# Antibody mutations against the POU-specific atypical domain of homeobox-containing protein 1

The target is the POU-specific atypical domain of *Caenorhabditis elegans* homeobox-containing protein 1.

Target sequence: SQRTPMKEITTLDDPNELEEFMKQGEEACILDMKTFITQYSLRQTTVAMMTGVSQPYISKLLNGNHRELSLRCRKNIYCWYLNCRRHPNKLAAFLAD

Starting Fv, with heavy (HC) and light (LC) chains each numbered sequentially: VH: QVQLQESGPGLVKPSETLSLTCTVSGFDISSSAWHWVRQAPGKGLEWLGVIYSGGSTNYNTPFTSRLTISVDTSKNQFSLKLSSVTAADTAVYYCARDLVFYFSHWGQGTLVTVSS VL: EIVLTQSPDFQSVTPKEKVTITCRASQSVVTRLHWYQQKPDQSPKLLIKHATTLVSGIPSRFSGSGSGTDFTLTINSLEAEDAATYYCQQLFIAPATFGQGTKLEIK

All structures and binding effects here are predicted by computation, and none is measured.

## CDR-H2, CDR-H3 and the light-chain loops

The HC D98Q + LC R32L mutant's predicted interaction is weaker than that of the starting design, which remains the incumbent (the best so far). HC D98 forms a salt bridge with target R86, while LC R32 pairs with target D32 and hydrogen-bonds to target Q24. Both charges disappear, but the mutant cannot be placed reliably and neither mutation can be blamed alone.

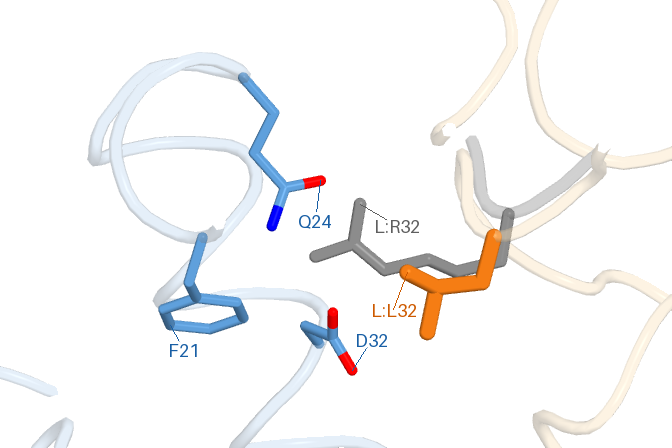
LC R32L, with the old side chain gray, the new one orange, and target F21, Q24 and D32 blue. These views use one predicted model apiece and draw its polar contacts as dashes; the description keeps to bonds found in a majority of the models.

The LC I93S mutant is expected to keep the incumbent's affinity and is not adopted. Isoleucine only grazes target Q39 and R85, and serine grazes target Y40 and R85, so there is probably little packing to lose.

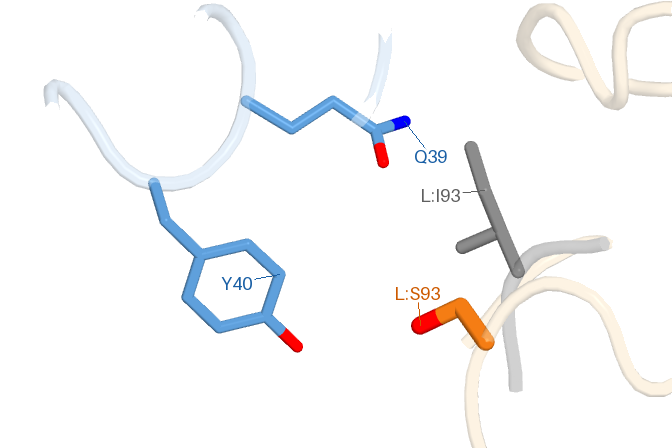
LC I93S with target Q39 and Y40.

In silico, the affinity of HC Y52P is on par with the incumbent, which stays. Tyrosine lies against target R86 and H87, whereas proline reaches only the histidine. HC F101 also loses target L82, but a new hydrogen bond from the HC G54 backbone to target D13 may compensate.

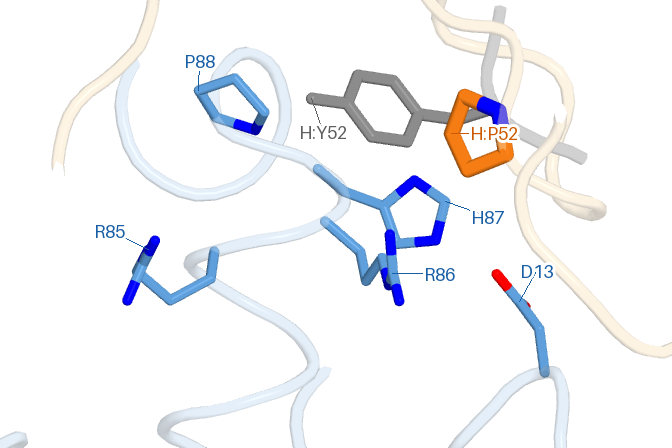
HC Y52P with target D13, R86 and H87.

Swapping in HC Y52E + LC F92Y is predicted to leave a weaker binder, and both are dropped. In the incumbent, LC F92 rests on target T35 and bonds through its backbone to target R85, while HC Y52 covers target R86 and H87. The mutant has no trustworthy binding geometry, so the cause stays unresolved.

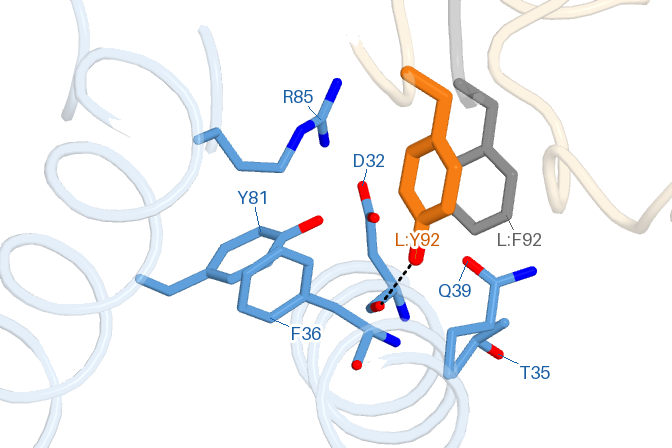
LC F92Y with target T35, F36 and R85.

In modelled binding, HC F101L makes the antibody inferior to the incumbent, so phenylalanine stays. Its ring sits against target L82, R85 and R86. The mutant's placement is uncertain, but a smaller, branched leucine plausibly covers the arginines less well than a flat aromatic face.

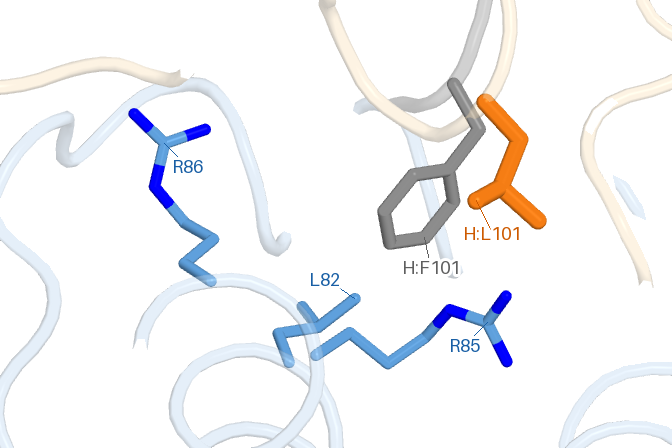
HC F101L with target L82, R85 and R86.

The computed interaction of HC V100K + LC T31Y loses strength against the incumbent, and the pair is discarded. HC V100 contacts target E17, E20 and F21, while LC T31 just brushes target Q24. No dependable complex emerges for the mutant. Lysine may suit this packing site poorly despite the nearby acids, though the tyrosine could also be responsible.

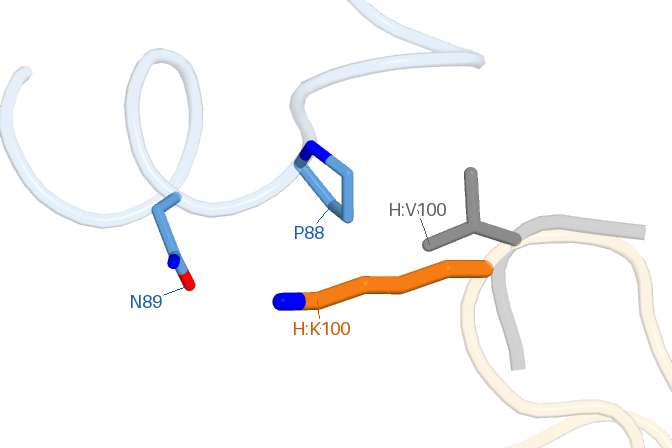
HC V100K, with the old binder laid onto the new pose, beside target P88 and N89.

## The CDR1 loops and neighbouring contacts

The HC S31R + LC R32S mutant is predicted to gain affinity and becomes the incumbent. HC S31 scarcely reaches target D13 and D14, whereas arginine leans on target P15. LC S32 gives up the old links to target Q24 and D32 for a hydrogen bond to target R85. The original salt bridge thus appears dispensable, although credit cannot be divided between the mutations.

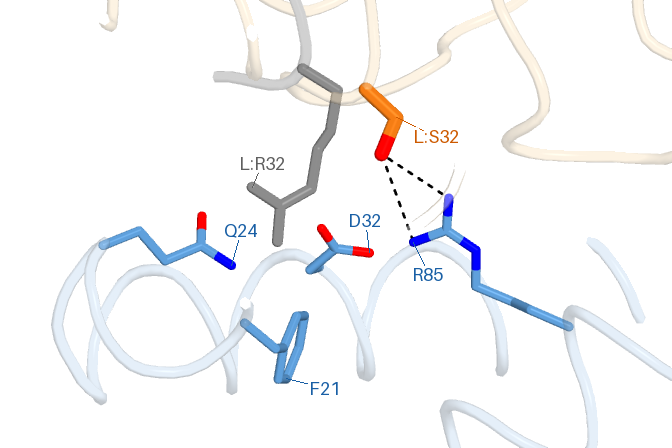
LC R32S with target Q24, D32 and R85.

Introducing HC S53H + LC V30D is expected to weaken binding, and neither is kept. Histidine retains serine's contact with target D13 and adds target H87, but HC Y52 loses its hold on target R86 and H87. LC D30 gains a hydrogen bond to target T35 yet puts a negative charge beside target D32, where valine packs in the incumbent. Repulsion, the disturbed tyrosine or both may outweigh the new bonds.

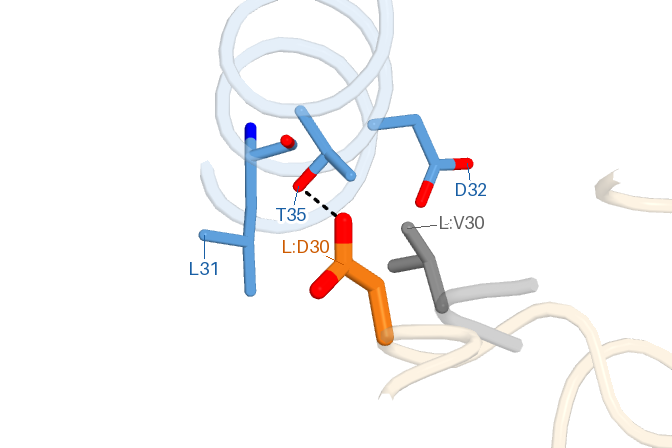
LC V30D with target L31, D32 and T35.

In silico, the affinity of HC V100L improves slightly, making it the incumbent. Leucine stays against target E20 and F21 but lacks valine's contact with target E17. A larger nonpolar group may fill the site better, though the contacts do not show why.

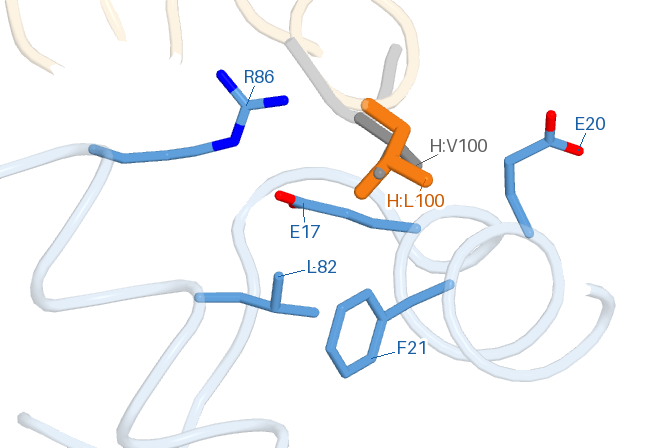
HC V100L with target E17, E20 and F21.

For predicted binding, LC I93L is on par with the incumbent and is set aside. Isoleucine now rests on target Y40, and leucine reaches target F36 as well. This similar hydrophobic side chain brings no net benefit, and HC R31 meanwhile loses target P15.

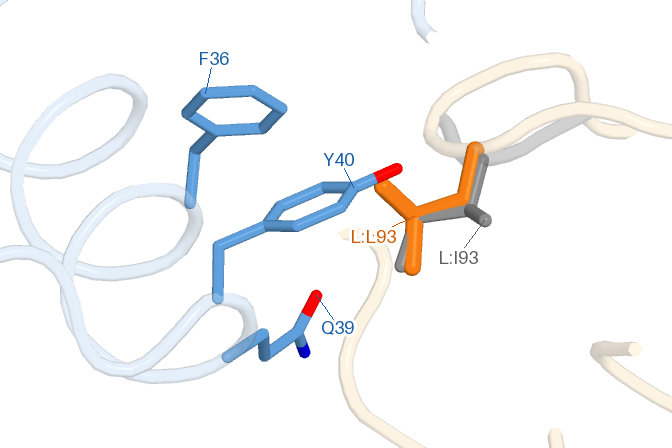
LC I93L with target F36, Q39 and Y40.

The modelled interaction of LC T31R keeps the incumbent's strength, so threonine stays. The longer arginine turns a glancing contact with target Q24 into a hydrogen bond. Changes elsewhere may cancel out: LC Q27 gains a bond to target Y40 as LC S28 loses one to target Q39.

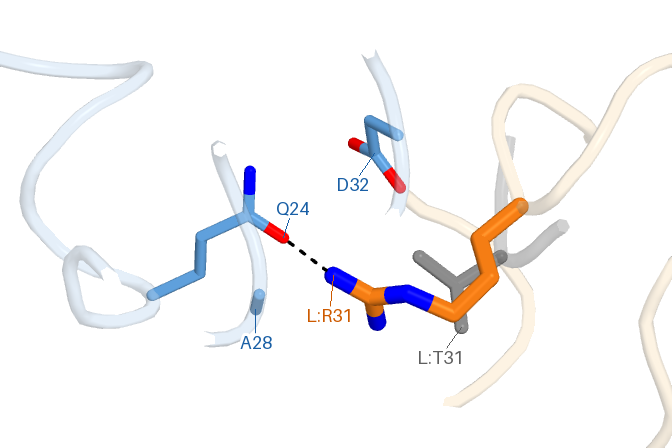
LC T31R with target Q24, A28 and D32.

The HC S32N + LC H50K mutant is expected to gain affinity, and both mutations are carried forward. HC N32 makes a backbone hydrogen bond to target D14, which serine hardly touches. On the LC, the change to lysine trades a faint contact with target E20 for one with target Q24. The antibody also shifts, bringing HC Y52 against target D13 and HC R31 against target N16, so the gain may reflect the overall fit.

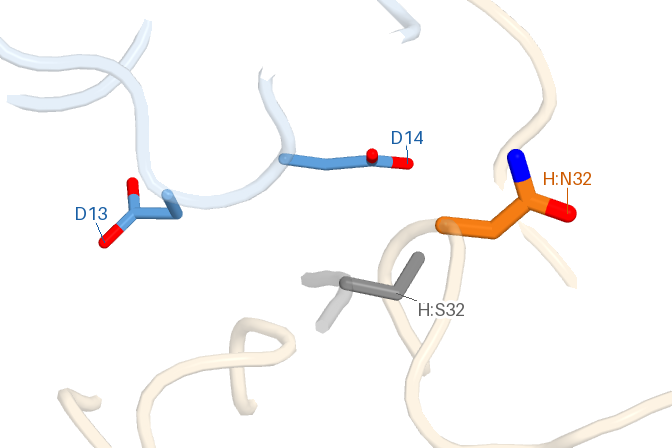
HC S32N with target D13 and D14.

## The CDR3 loops and CDR-H2

The computed affinity of HC R31Q + LC A94Y matches the incumbent, which is retained. Glutamine gives up arginine's salt bridge with target D14 and hydrogen-bonds to target N16. Tyrosine extends alanine's packing on target P88 to target R86. A loss and a gain may offset each other, or both may be neutral.

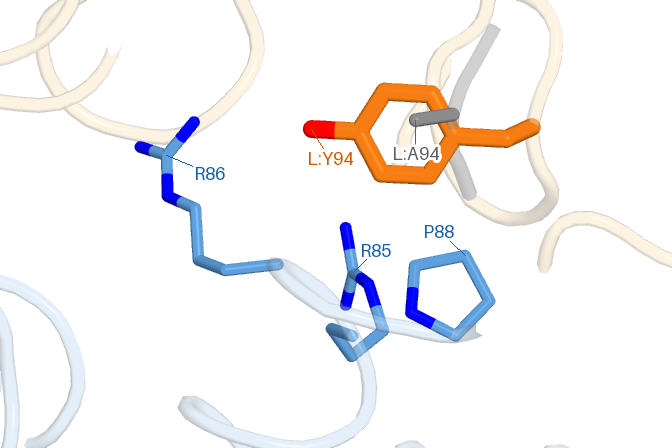
LC A94Y with target R85, R86 and P88.

Swapping in LC I93Y leaves a weaker predicted binder, so isoleucine stays. Tyrosine keeps the contacts with target Y40 and P88, hydrogen-bonds to the former and adds target F36. However, HC Y52, HC S53 and LC Q27 lose hydrogen bonds to target R86, D13 and Q39, respectively. Since serine and leucine are tolerated, the bulkier ring may be nudging the interface out of register.

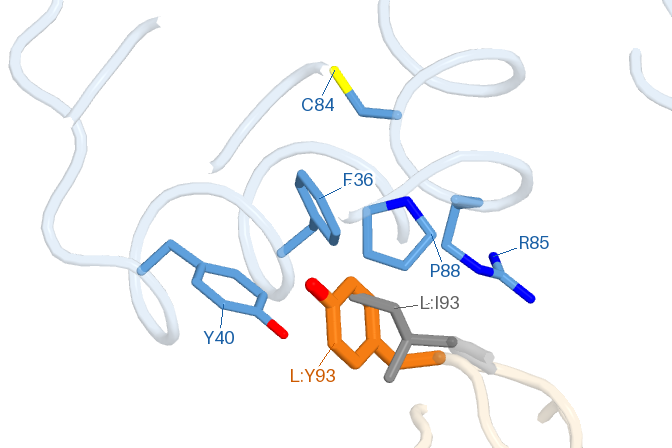
LC I93Y with target F36, Y40 and P88.

In modelled binding, HC L100W is superior to the incumbent and replaces it. Tryptophan keeps leucine's contacts with target E17 and E20 and exchanges target F21 for N16. Nearby, HC N32 gains a hydrogen bond to target D14, and HC F101 reaches target E17. The broad indole probably covers this polar helix surface better than an aliphatic side chain can.

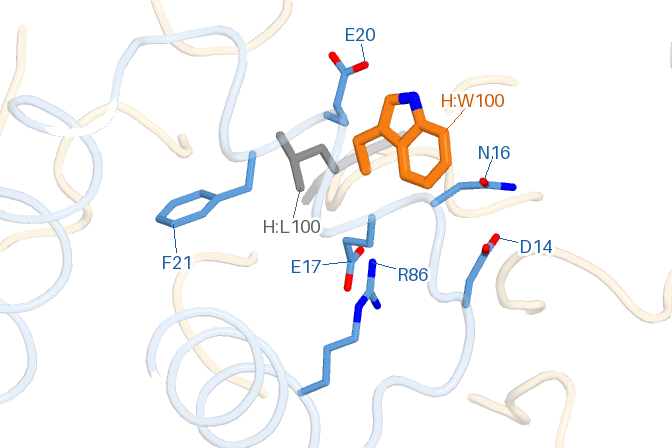
HC L100W with target N16, E17, E20 and F21.

The predicted interaction of LC A94I gains a little strength, and this mutant becomes the incumbent. Isoleucine preserves alanine's backbone-to-backbone bond with target R85 and its contact with target P88, while also reaching target R86. Added nonpolar surface may explain the small gain. Tyrosine reaches the same arginine, but its effect cannot be separated from HC R31Q.

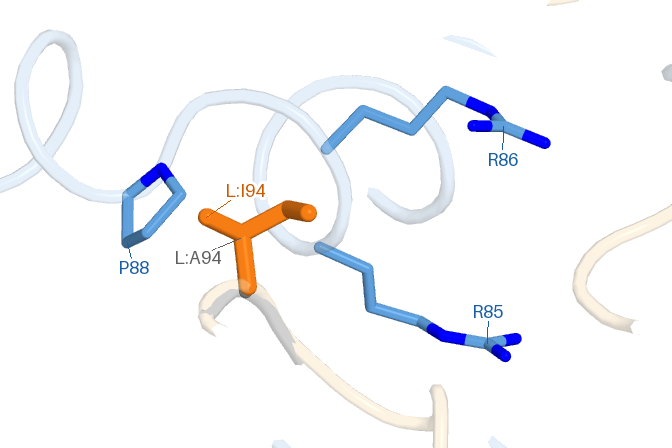
LC A94I with target R85, R86 and P88.

The HC Y52K + HC W100V mutant is predicted to lose a great deal of affinity and is rejected. Lysine maintains tyrosine's contacts with target R86 and H87 but not D13. Valine regains target F21 but abandons target D14 and N16, both covered by the incumbent's tryptophan. HC N32 and HC S53 also lose hydrogen bonds to that stretch. Undoing the gains at HC 100 probably contributes, while lysine's share is unknown.

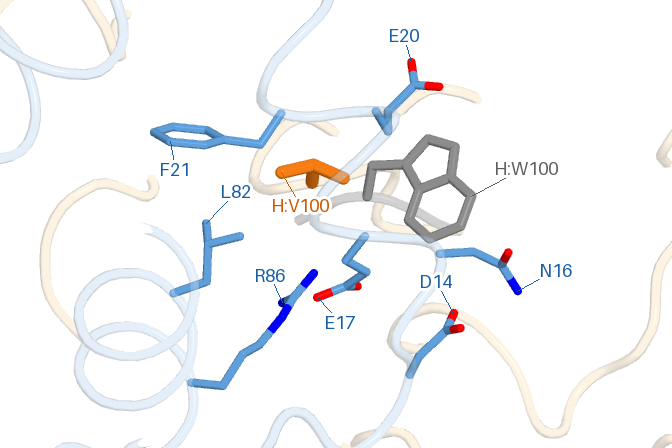
HC W100V with target D14, N16, E17, E20 and F21.

In silico, the affinity of HC F101Y is level with the incumbent, so phenylalanine remains. The ring still lies against target E17, L82, R85 and R86, and tyrosine adds hydrogen bonds to target E17 and the L82 backbone. These may merely repay the cost of stripping water from the hydroxyl, or offset LC Q27 losing target Q39.

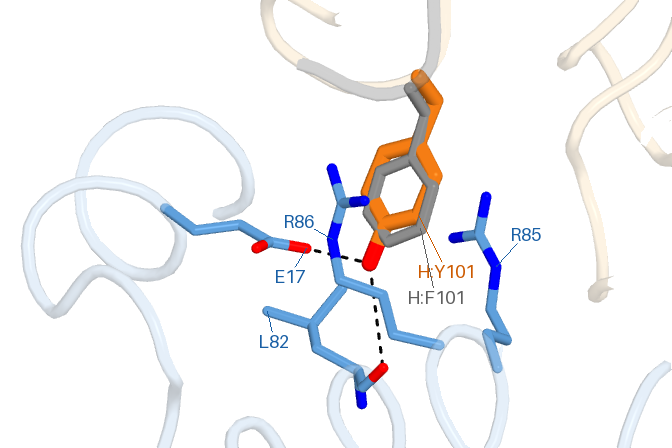
HC F101Y with target E17, L82, R85 and R86.

## The whole interface

The best design carries HC S31R + S32N + V100W and LC R32S + H50K + A94I. It is predicted to bind far better than the start, with a confidently modelled interface.

Final sequence: VH: QVQLQESGPGLVKPSETLSLTCTVSGFDISRNAWHWVRQAPGKGLEWLGVIYSGGSTNYNTPFTSRLTISVDTSKNQFSLKLSSVTAADTAVYYCARDLWFYFSHWGQGTLVTVSS VL: EIVLTQSPDFQSVTPKEKVTITCRASQSVVTSLHWYQQKPDQSPKLLIKKATTLVSGIPSRFSGSGSGTDFTLTINSLEAEDAATYYCQQLFIIPATFGQGTKLEIK

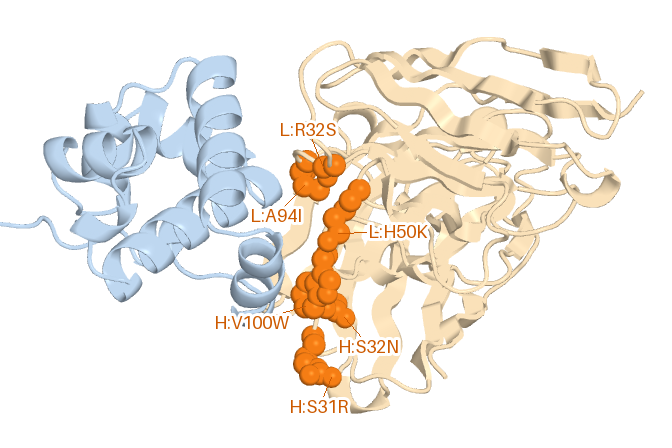
The final complex, with the target pale blue, the binder pale orange and side chains that differ from the start as orange spheres.

The predictions favor a binder that grips both the target's acidic D13–E20 stretch and its R85–P88 segment. On the first, they prefer tryptophan at HC 100, accompanied by hydrogen bonds from HC N32 and S53. HC Y52 and an aromatic ring at HC 101 span the two regions. On the second, HC D98 supplies a negative partner for target R86, the backbones of LC 91, 92 and 94 bond to target R85, and isoleucine at LC 94 adds a little through packing.

The predictions disfavor leucine at HC 101, tyrosine at LC 93 and shrinking HC 100. Less certainly, since the evidence comes from paired mutations, they argue against an acid at LC 30, a charge at HC 52 or 100, and neutralizing HC D98. An extra hydrogen bond is not enough by itself, especially when contacts elsewhere are lost.